Two helices against a plant zinc binding protein

The binder covered an acidic surface, made largely of strands and edged by a hydrophobic loop, on a CXXC motif containing zinc binding protein from seed plants. No binding was measured, and every structure and outcome here is a computed prediction.

Target sequence: MVFFALLVGAELDGLTNLQPRGGCDDPSYPYYFKLRCESCGETSAKTTCVSLDEVVQLPTGKGTANLLQKCKLCSREGSVVVIPGQGTPLTAEQSQKGEMTCLMVFECRGYEPIEFAFGNGWKAESHACYGFIGVLIISLFFKVHGTPFDIDLSEGEFDEYDEKGECPVALSKLQSTFKVVKKQGFHGKTRYV

Starting binder, 63 residues: PSIIVRIIILDIRVKMIIERIREIKRQSGGNTQQEKQEIQQLRREARRLMKRMKELREELREQ

This is the structural model for those sequences.
């Protein structure tokens, strides 16, 4: 079995804390990606949906998974387990540095996840905005709690105007990858690096 | 014009572009090839202006 971290990045302009609307650990949030069979290399034709609240029993023994898959070509059986508690929102600071954040970790048996799909169901909030009245005041370090936005990333971009903050916001240059990570015990806790 | 006035003008222009994108999506969904191209052009212009606004804000902060 192999652990994969879903890493995401984007260019955030006036926005911060990009994440699934219910958070990274939202039990019902559907993570969409394709699976590649590790045995024969067959890639599923359609995107697979995996969520924390969809639980199935393993057929060969004790335990559960969030997805069971049998390769149509080689009949190899595999599974995906969603590991909560590992994700963080993508911040404006990370975006500025060109860094990515981890949204979720998946324990995969027999399969490699590929091609994560950004879709609907995202949120972010405006960041470091000031209104027209504030433009006449020389206070550039003023940070205001941002306006929340429901974001649909199906087209890979988002552009809006923060009416409360009186400034534009935008999101572009979406990217994602699955990175192999190792499960480590650290001071009585588990981490994935 | 002052840096502050230039920022205000750019903000107004960006807001107008975003209102146009909202209108395209509201009336027709923005799904035809021609609509997608228009939205793409509008987004590029808005991003150009937002980049200029960011540069001007940095200049103001450095004063």

At the start, the binder's first helix lay along target Glu160, Tyr161 and Glu163, while its second ran past target Glu157, Asp159 and Pro168. Mutations always refer to the binder. Each variant was made from, and compared with, the best design so far, called the baseline.

If I had to sum up the prediction for Glu19Leu + Arg22Val + Arg57Glu, it would be far worse. The binder could not be placed reliably, so its new contacts are unknown. In the first helix, Arg22 had formed salt bridges with target Glu160 and Glu163, which valine cannot do. That loss, with an acid added at 57, probably outweighed any relief from removing Glu19 beside target Glu163.

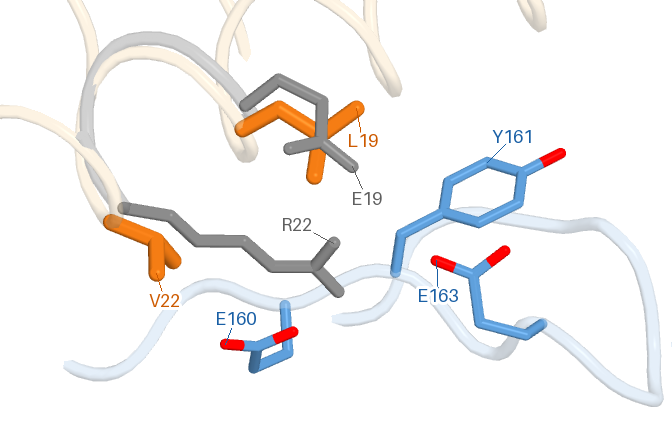
Arg22Val and Glu19Leu laid onto the earlier pose near target Glu160, Tyr161 and Glu163, with old side chains gray, new ones orange and target residues blue. Each close-up shows one of several predicted models, with close polar atoms joined by dashes; the description keeps to bonds found in a majority of the models.

With Ala46His, the binder was predicted to bind less tightly. Alanine at this second-helix position had no regular partner, whereas histidine hydrogen-bonded to target Asp159 and lay against it. Binder Ile8 and Ile18 also gained contacts, but Lys15 lost its salt bridge to target Glu163, a possible cost of fitting the larger ring.

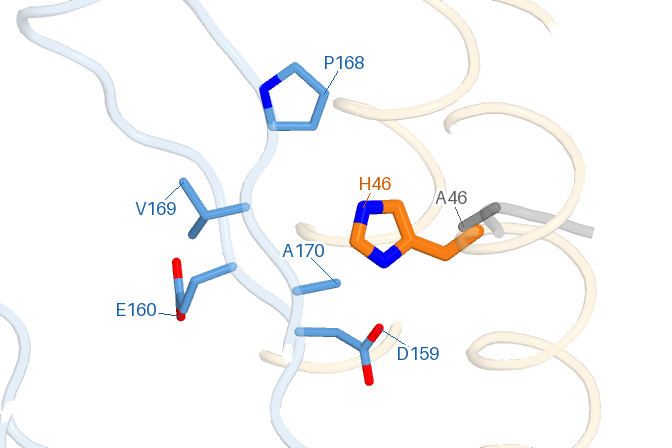
Ala46His among target Asp159, Glu160 and Pro168.

For Asp11Asn, the computed binding call was an improvement. This first-helix residue gave up contact with target Phe132, kept its hydrogen bond and packing with Tyr161, and added a hydrogen bond to the backbone of Glu166. An amide can donate hydrogen bonds and brings no negative charge to an acidic surface, which plausibly explains the gain. Asn11 entered the baseline.

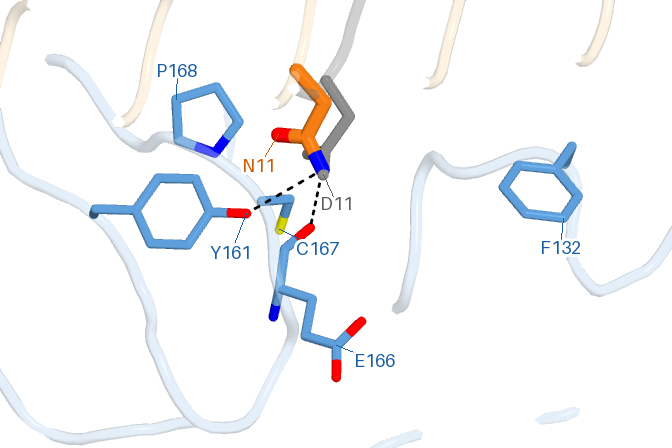
Asp11Asn with target Phe132, Tyr161 and Glu166.

Asn11Gly + Arg57Leu + Leu60Asn was, in short, predicted to be far worse. Glycine lost the hydrogen bonds of Asn11 and only grazed target Tyr161. Late in the second helix, residues 57 and 60 left target Gly131 and Phe132 and merely brushed Val135. Either loss could have mattered, as could glycine's tendency to loosen a helix.

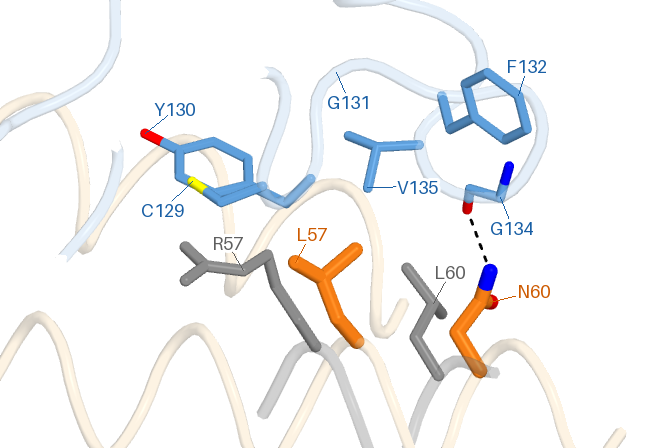
Arg57Leu and Leu60Asn near target Gly131, Phe132 and Val135.

With Lys15Arg + Arg47Tyr + Arg57Asp, modelled binding was much weaker. Arg15 kept lysine's contacts, and Asp57 lay against target Tyr130 and Phe132 in a shifted pose. Arg47, midway along the second helix, had formed salt bridges with target Glu157 and Asp159 and a hydrogen bond to the Leu171 backbone. Tyrosine exchanged these for a hydrogen bond to target Glu11, probably a poor trade.

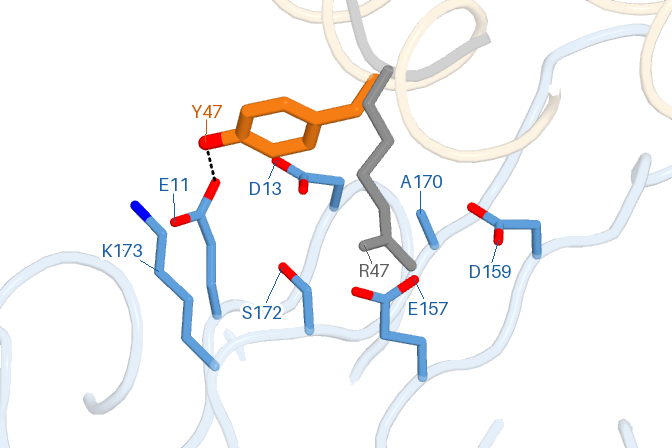
Arg47Tyr among target Glu11, Glu157 and Asp159.

For Ile18Pro + Lys54Leu + Arg57Pro, the predicted call was greatly weakened binding. The binder adopted a different pose, with Pro18 still touching target Tyr161 but no longer Glu160, and residues 54 and 57 moving toward target Ile137 and Val135. Proline lacks the backbone hydrogen a helix needs, so placing one in each helix may have distorted both.

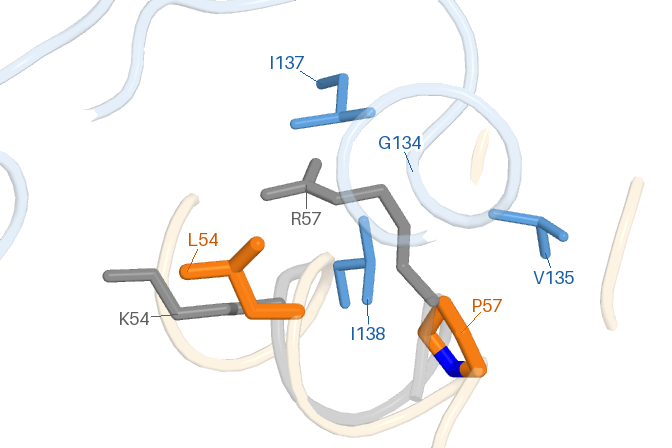
Arg57Pro and Lys54Leu near target Val135 and Ile137, with the old binder laid onto the new pose.

My summary of Val14Ala + Met50Pro + Arg57Tyr is a far worse prediction. Met50 had spanned target Asp13, Pro168, Val169 and Ala170, but proline reached only Pro168. Ala14 touched target Tyr161 and Pro168, and Tyr57 met Tyr130, Val135 and Phe141. The pose shifted and binder Asn11 lost its hydrogen bonds, suggesting that peripheral packing could not repay disruption at the center.

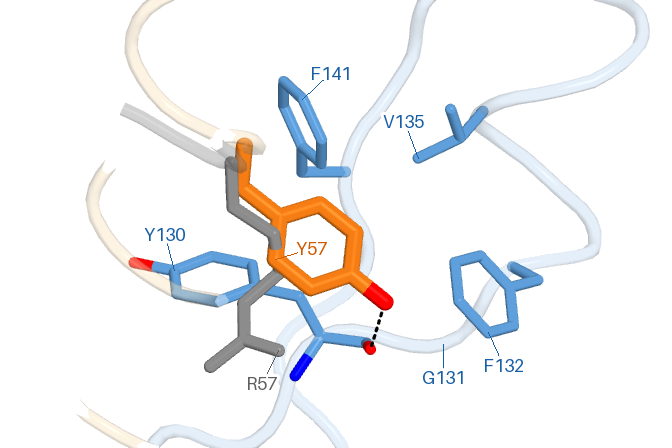
Arg57Tyr near target Tyr130, Val135 and Phe141, with the old binder laid onto the new pose.

With Ala46His, now on the Asn11 baseline, the binder was again expected to bind less tightly. Histidine made the same hydrogen bond to target Asp159, and binder Ile18 gained contact with that residue. The Lys15 salt bridge survived this time, so its loss cannot be the general explanation, and the contacts leave the decline unexplained.

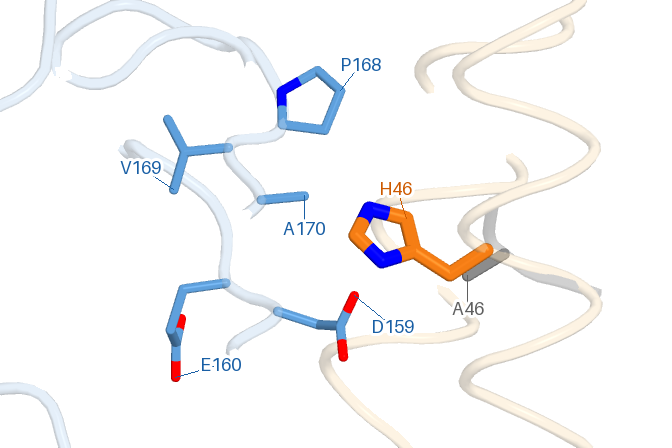
Ala46His beside target Asp159, Pro168 and Ala170.

The computed call on Lys15Arg + Asn31Lys + Gln33Pro was essentially no change. Like lysine, arginine rested against target Tyr161 and paired with Glu163. Positions 31 and 33, in the connecting loop and at the start of the second helix, stayed off the target. The baseline was retained.

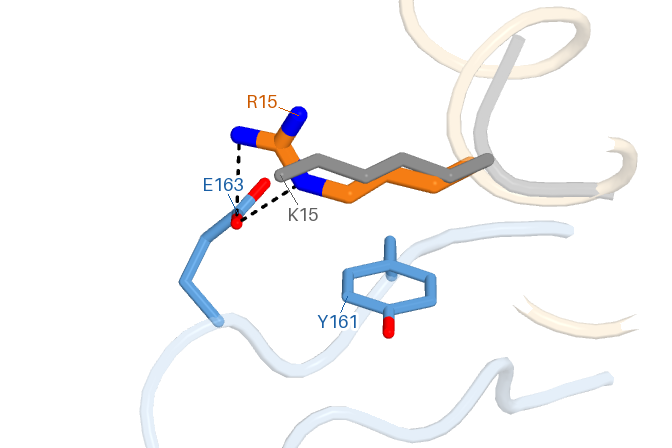
Lys15Arg with target Tyr161 and Glu163.

Summed up, Arg22Gln + Arg43His + Leu60Lys was far worse in the prediction. Gln22 and His43 offered hydrogen bonds to target Glu160 and Asp159 where the arginines had made salt bridges, and Lys60 lost leucine's contact with target Phe132. Binder Arg47 also lost its bond to the target backbone. Neutral partners may serve these acids less well, although no mutation was isolated.

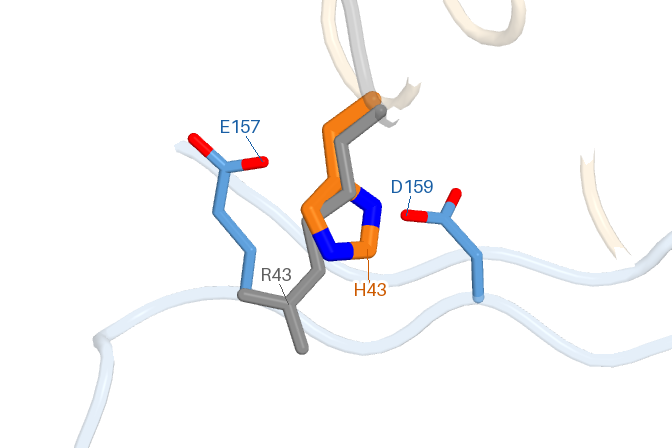
Arg43His near target Glu157 and Asp159.

With Lys15Arg alone, the binder was predicted to bind about as tightly. Packing against target Tyr161 and the salt bridge to Glu163 both persisted, so the two long, basic side chains seemed interchangeable here. Lysine stayed.

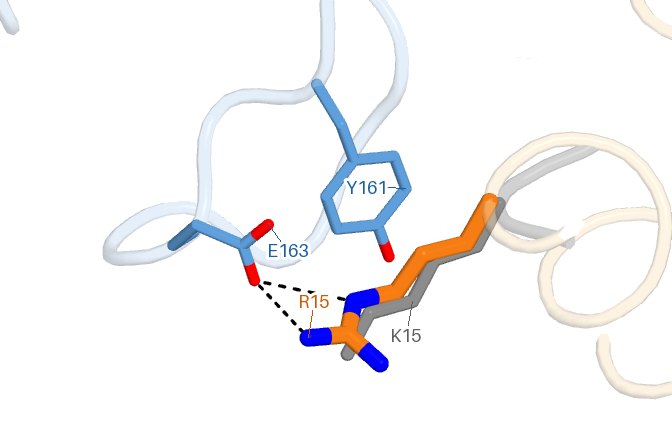
Lys15Arg beside target Tyr161 and Glu163.

For Lys54Arg, modelled binding was roughly unchanged. Lysine had only skimmed target Asp13, while arginine settled against it in a salt bridge. Binder Arg47 meanwhile lost its hydrogen bond to the target's Leu171 backbone, perhaps canceling the benefit, and the mutation was not kept.

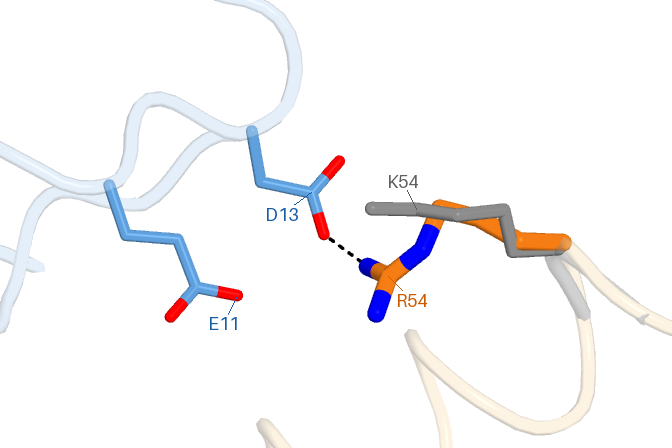
Lys54Arg near target Glu11 and Asp13.

I would sum up Ile18Lys + Arg47Leu + Lys54Arg as far worse by prediction. No dependable binding position emerged. Since Lys54Arg had been neutral alone, suspicion falls on the others: lysine replaced the hydrophobic side chain against target Glu160 and Tyr161, and leucine could not reproduce the salt bridges of Arg47.

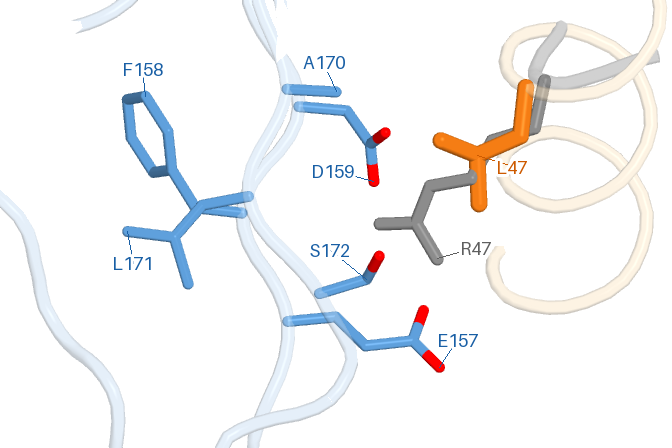
Arg47Leu laid onto the earlier pose near target Glu157, Asp159 and Leu171.

With Lys15His + Ala46His + Met50Ile, the binder was predicted to bind more tightly. His15 lay against target Tyr161 and Glu163, replacing the salt bridge with a hydrogen bond. Ile50 kept target Asp13 and Pro168 but released Val169 and Ala170, while His46 bonded to Asp159 and now also reached Pro168. Binder Val14 gained contact with target Tyr161, and Ile18 with Asp159. Because Ala46His had fared worse alone, the shorter residue one turn away may have let its ring settle, though His15 could also be responsible. All three mutations joined the baseline.

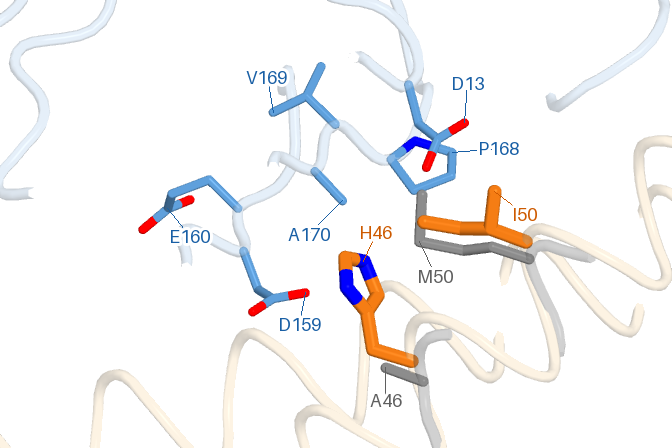
Met50Ile and Ala46His around target Asp13, Asp159 and Pro168.

The predicted call for Ile4Pro + Glu19Leu + Arg57Met was little change. Position 4 remained off the target, Leu19 removed a like charge near target Glu163 but hardly contacted it, and Met57 added target Ile133 to arginine's contact with Phe132. None was kept. This tolerance of Leu19 suggests that the earlier collapse owed more to Arg22Val or Arg57Glu.

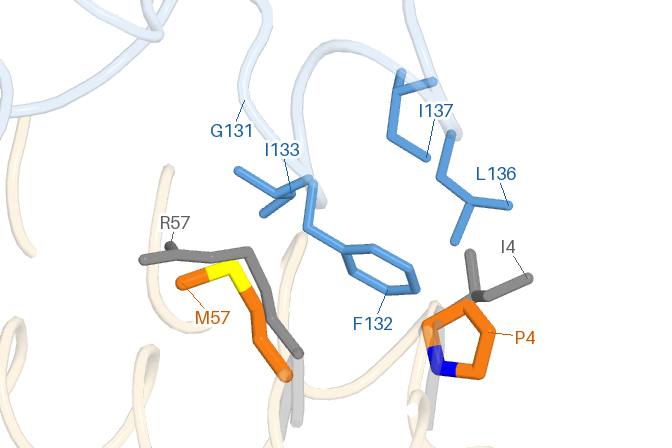
Arg57Met and Ile4Pro near target Phe132, Ile133 and Leu136.

In a word, the prediction for Ile8Arg was neutral. Isoleucine had touched target Phe132 in the starting design, but by now neither it nor arginine made a lasting contact. The extra positive charge apparently had no partner, and the baseline stood.

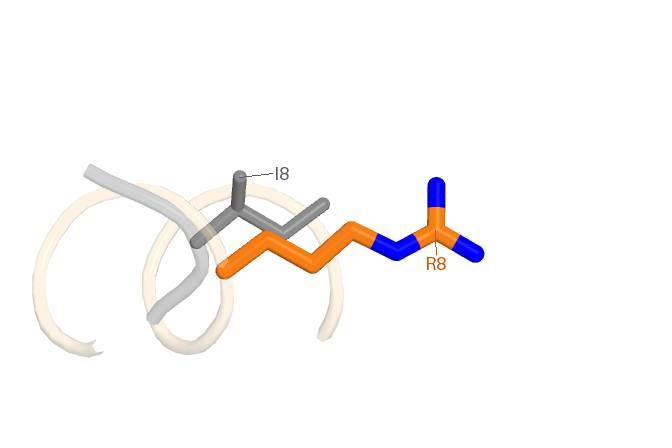
Ile8Arg, with no target residue close enough to draw.

With Gln27Glu, the binder was expected to bind about as tightly. Neither side chain engaged the target from the end of the first helix, so the added acid was presumably too distant to matter. Glutamine remained.

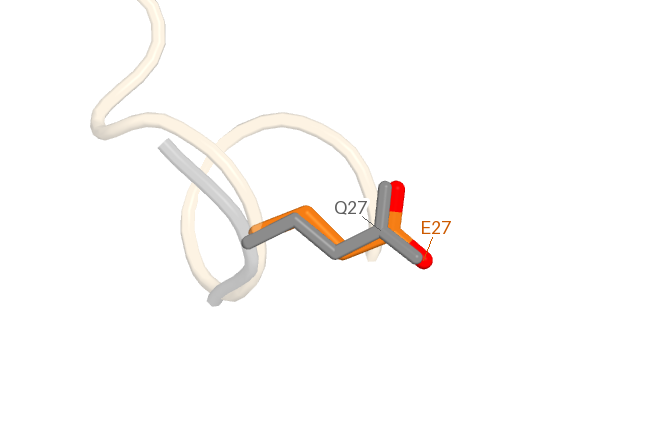
Gln27Glu, with no target residue near enough to show.

For Ile4Glu + Arg47Tyr + Ile50Val, the computed call was weakened binding. Glu4 made no contact, and Val50 kept isoleucine's partners. Tyr47 retained only target Ser172, losing the salt bridges and the backbone bond, while binder Val14 and His46 slipped from target Tyr161 and Pro168, respectively. New salt bridges from binder Lys51 to target Glu11 and Asp13 apparently did not compensate.

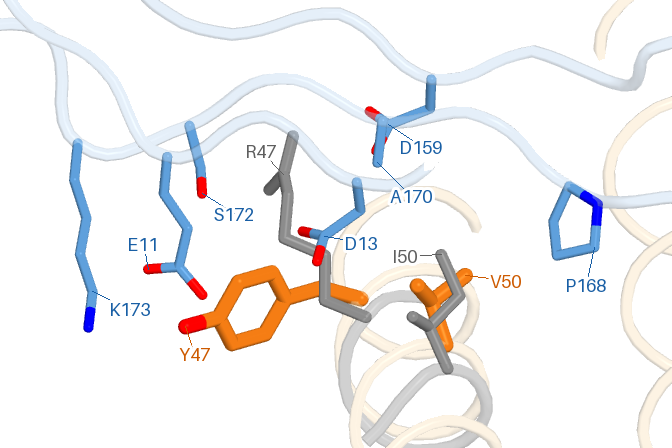
Arg47Tyr and Ile50Val near target Asp13, Asp159, Pro168 and Ser172.

The best design overall carried Asp11Asn + Lys15His + Ala46His + Met50Ile. It was predicted to be far better than the start, with a confidently modelled interface.

Final binder: PSIIVRIIILNIRVHMIIERIREIKRQSGGNTQQEKQEIQQLRREHRRLIKRMKELREELREQ

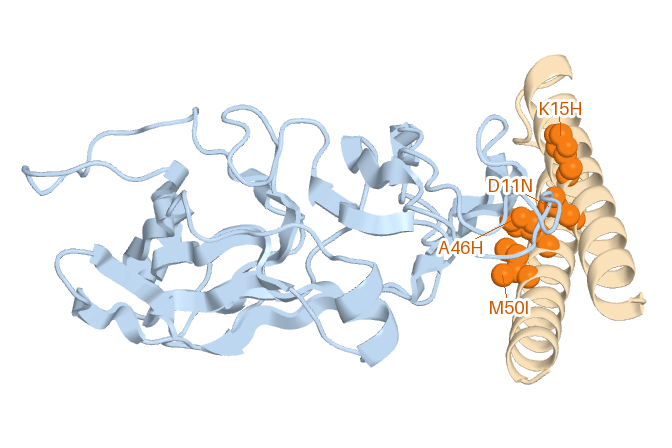
The final complex, with the target pale blue, the binder pale orange and side chains that differ from the start as orange spheres.

For this target, the predictions favor a close fit around its Tyr161 and Pro168, flanked by positive charge. On the binder, that means a neutral amide at 11 for target Tyr161 and the Glu166 backbone, and hydrophobic side chains at 14, 18, 50 and 53. Position 15 suits a side chain that can lie against target Tyr161 while bonding to Glu163. Histidine at 46 was favored only alongside His15 and Ile50.

The predictions also favor arginine at binder position 22 for target Glu160 and Glu163, at 43 for Glu155 and Asp159, and at 47 for Glu157, Asp159 and the Leu171 backbone. Every variant replacing one of these fared worse, though always with other mutations present. Binder positions 4, 8, 19, 27, 31 and 33 tolerated the changes seen in neutral variants. The modelling argues against removing those arginines, restoring an acid at 11, or putting glycine or proline into the helical stretches that face the target.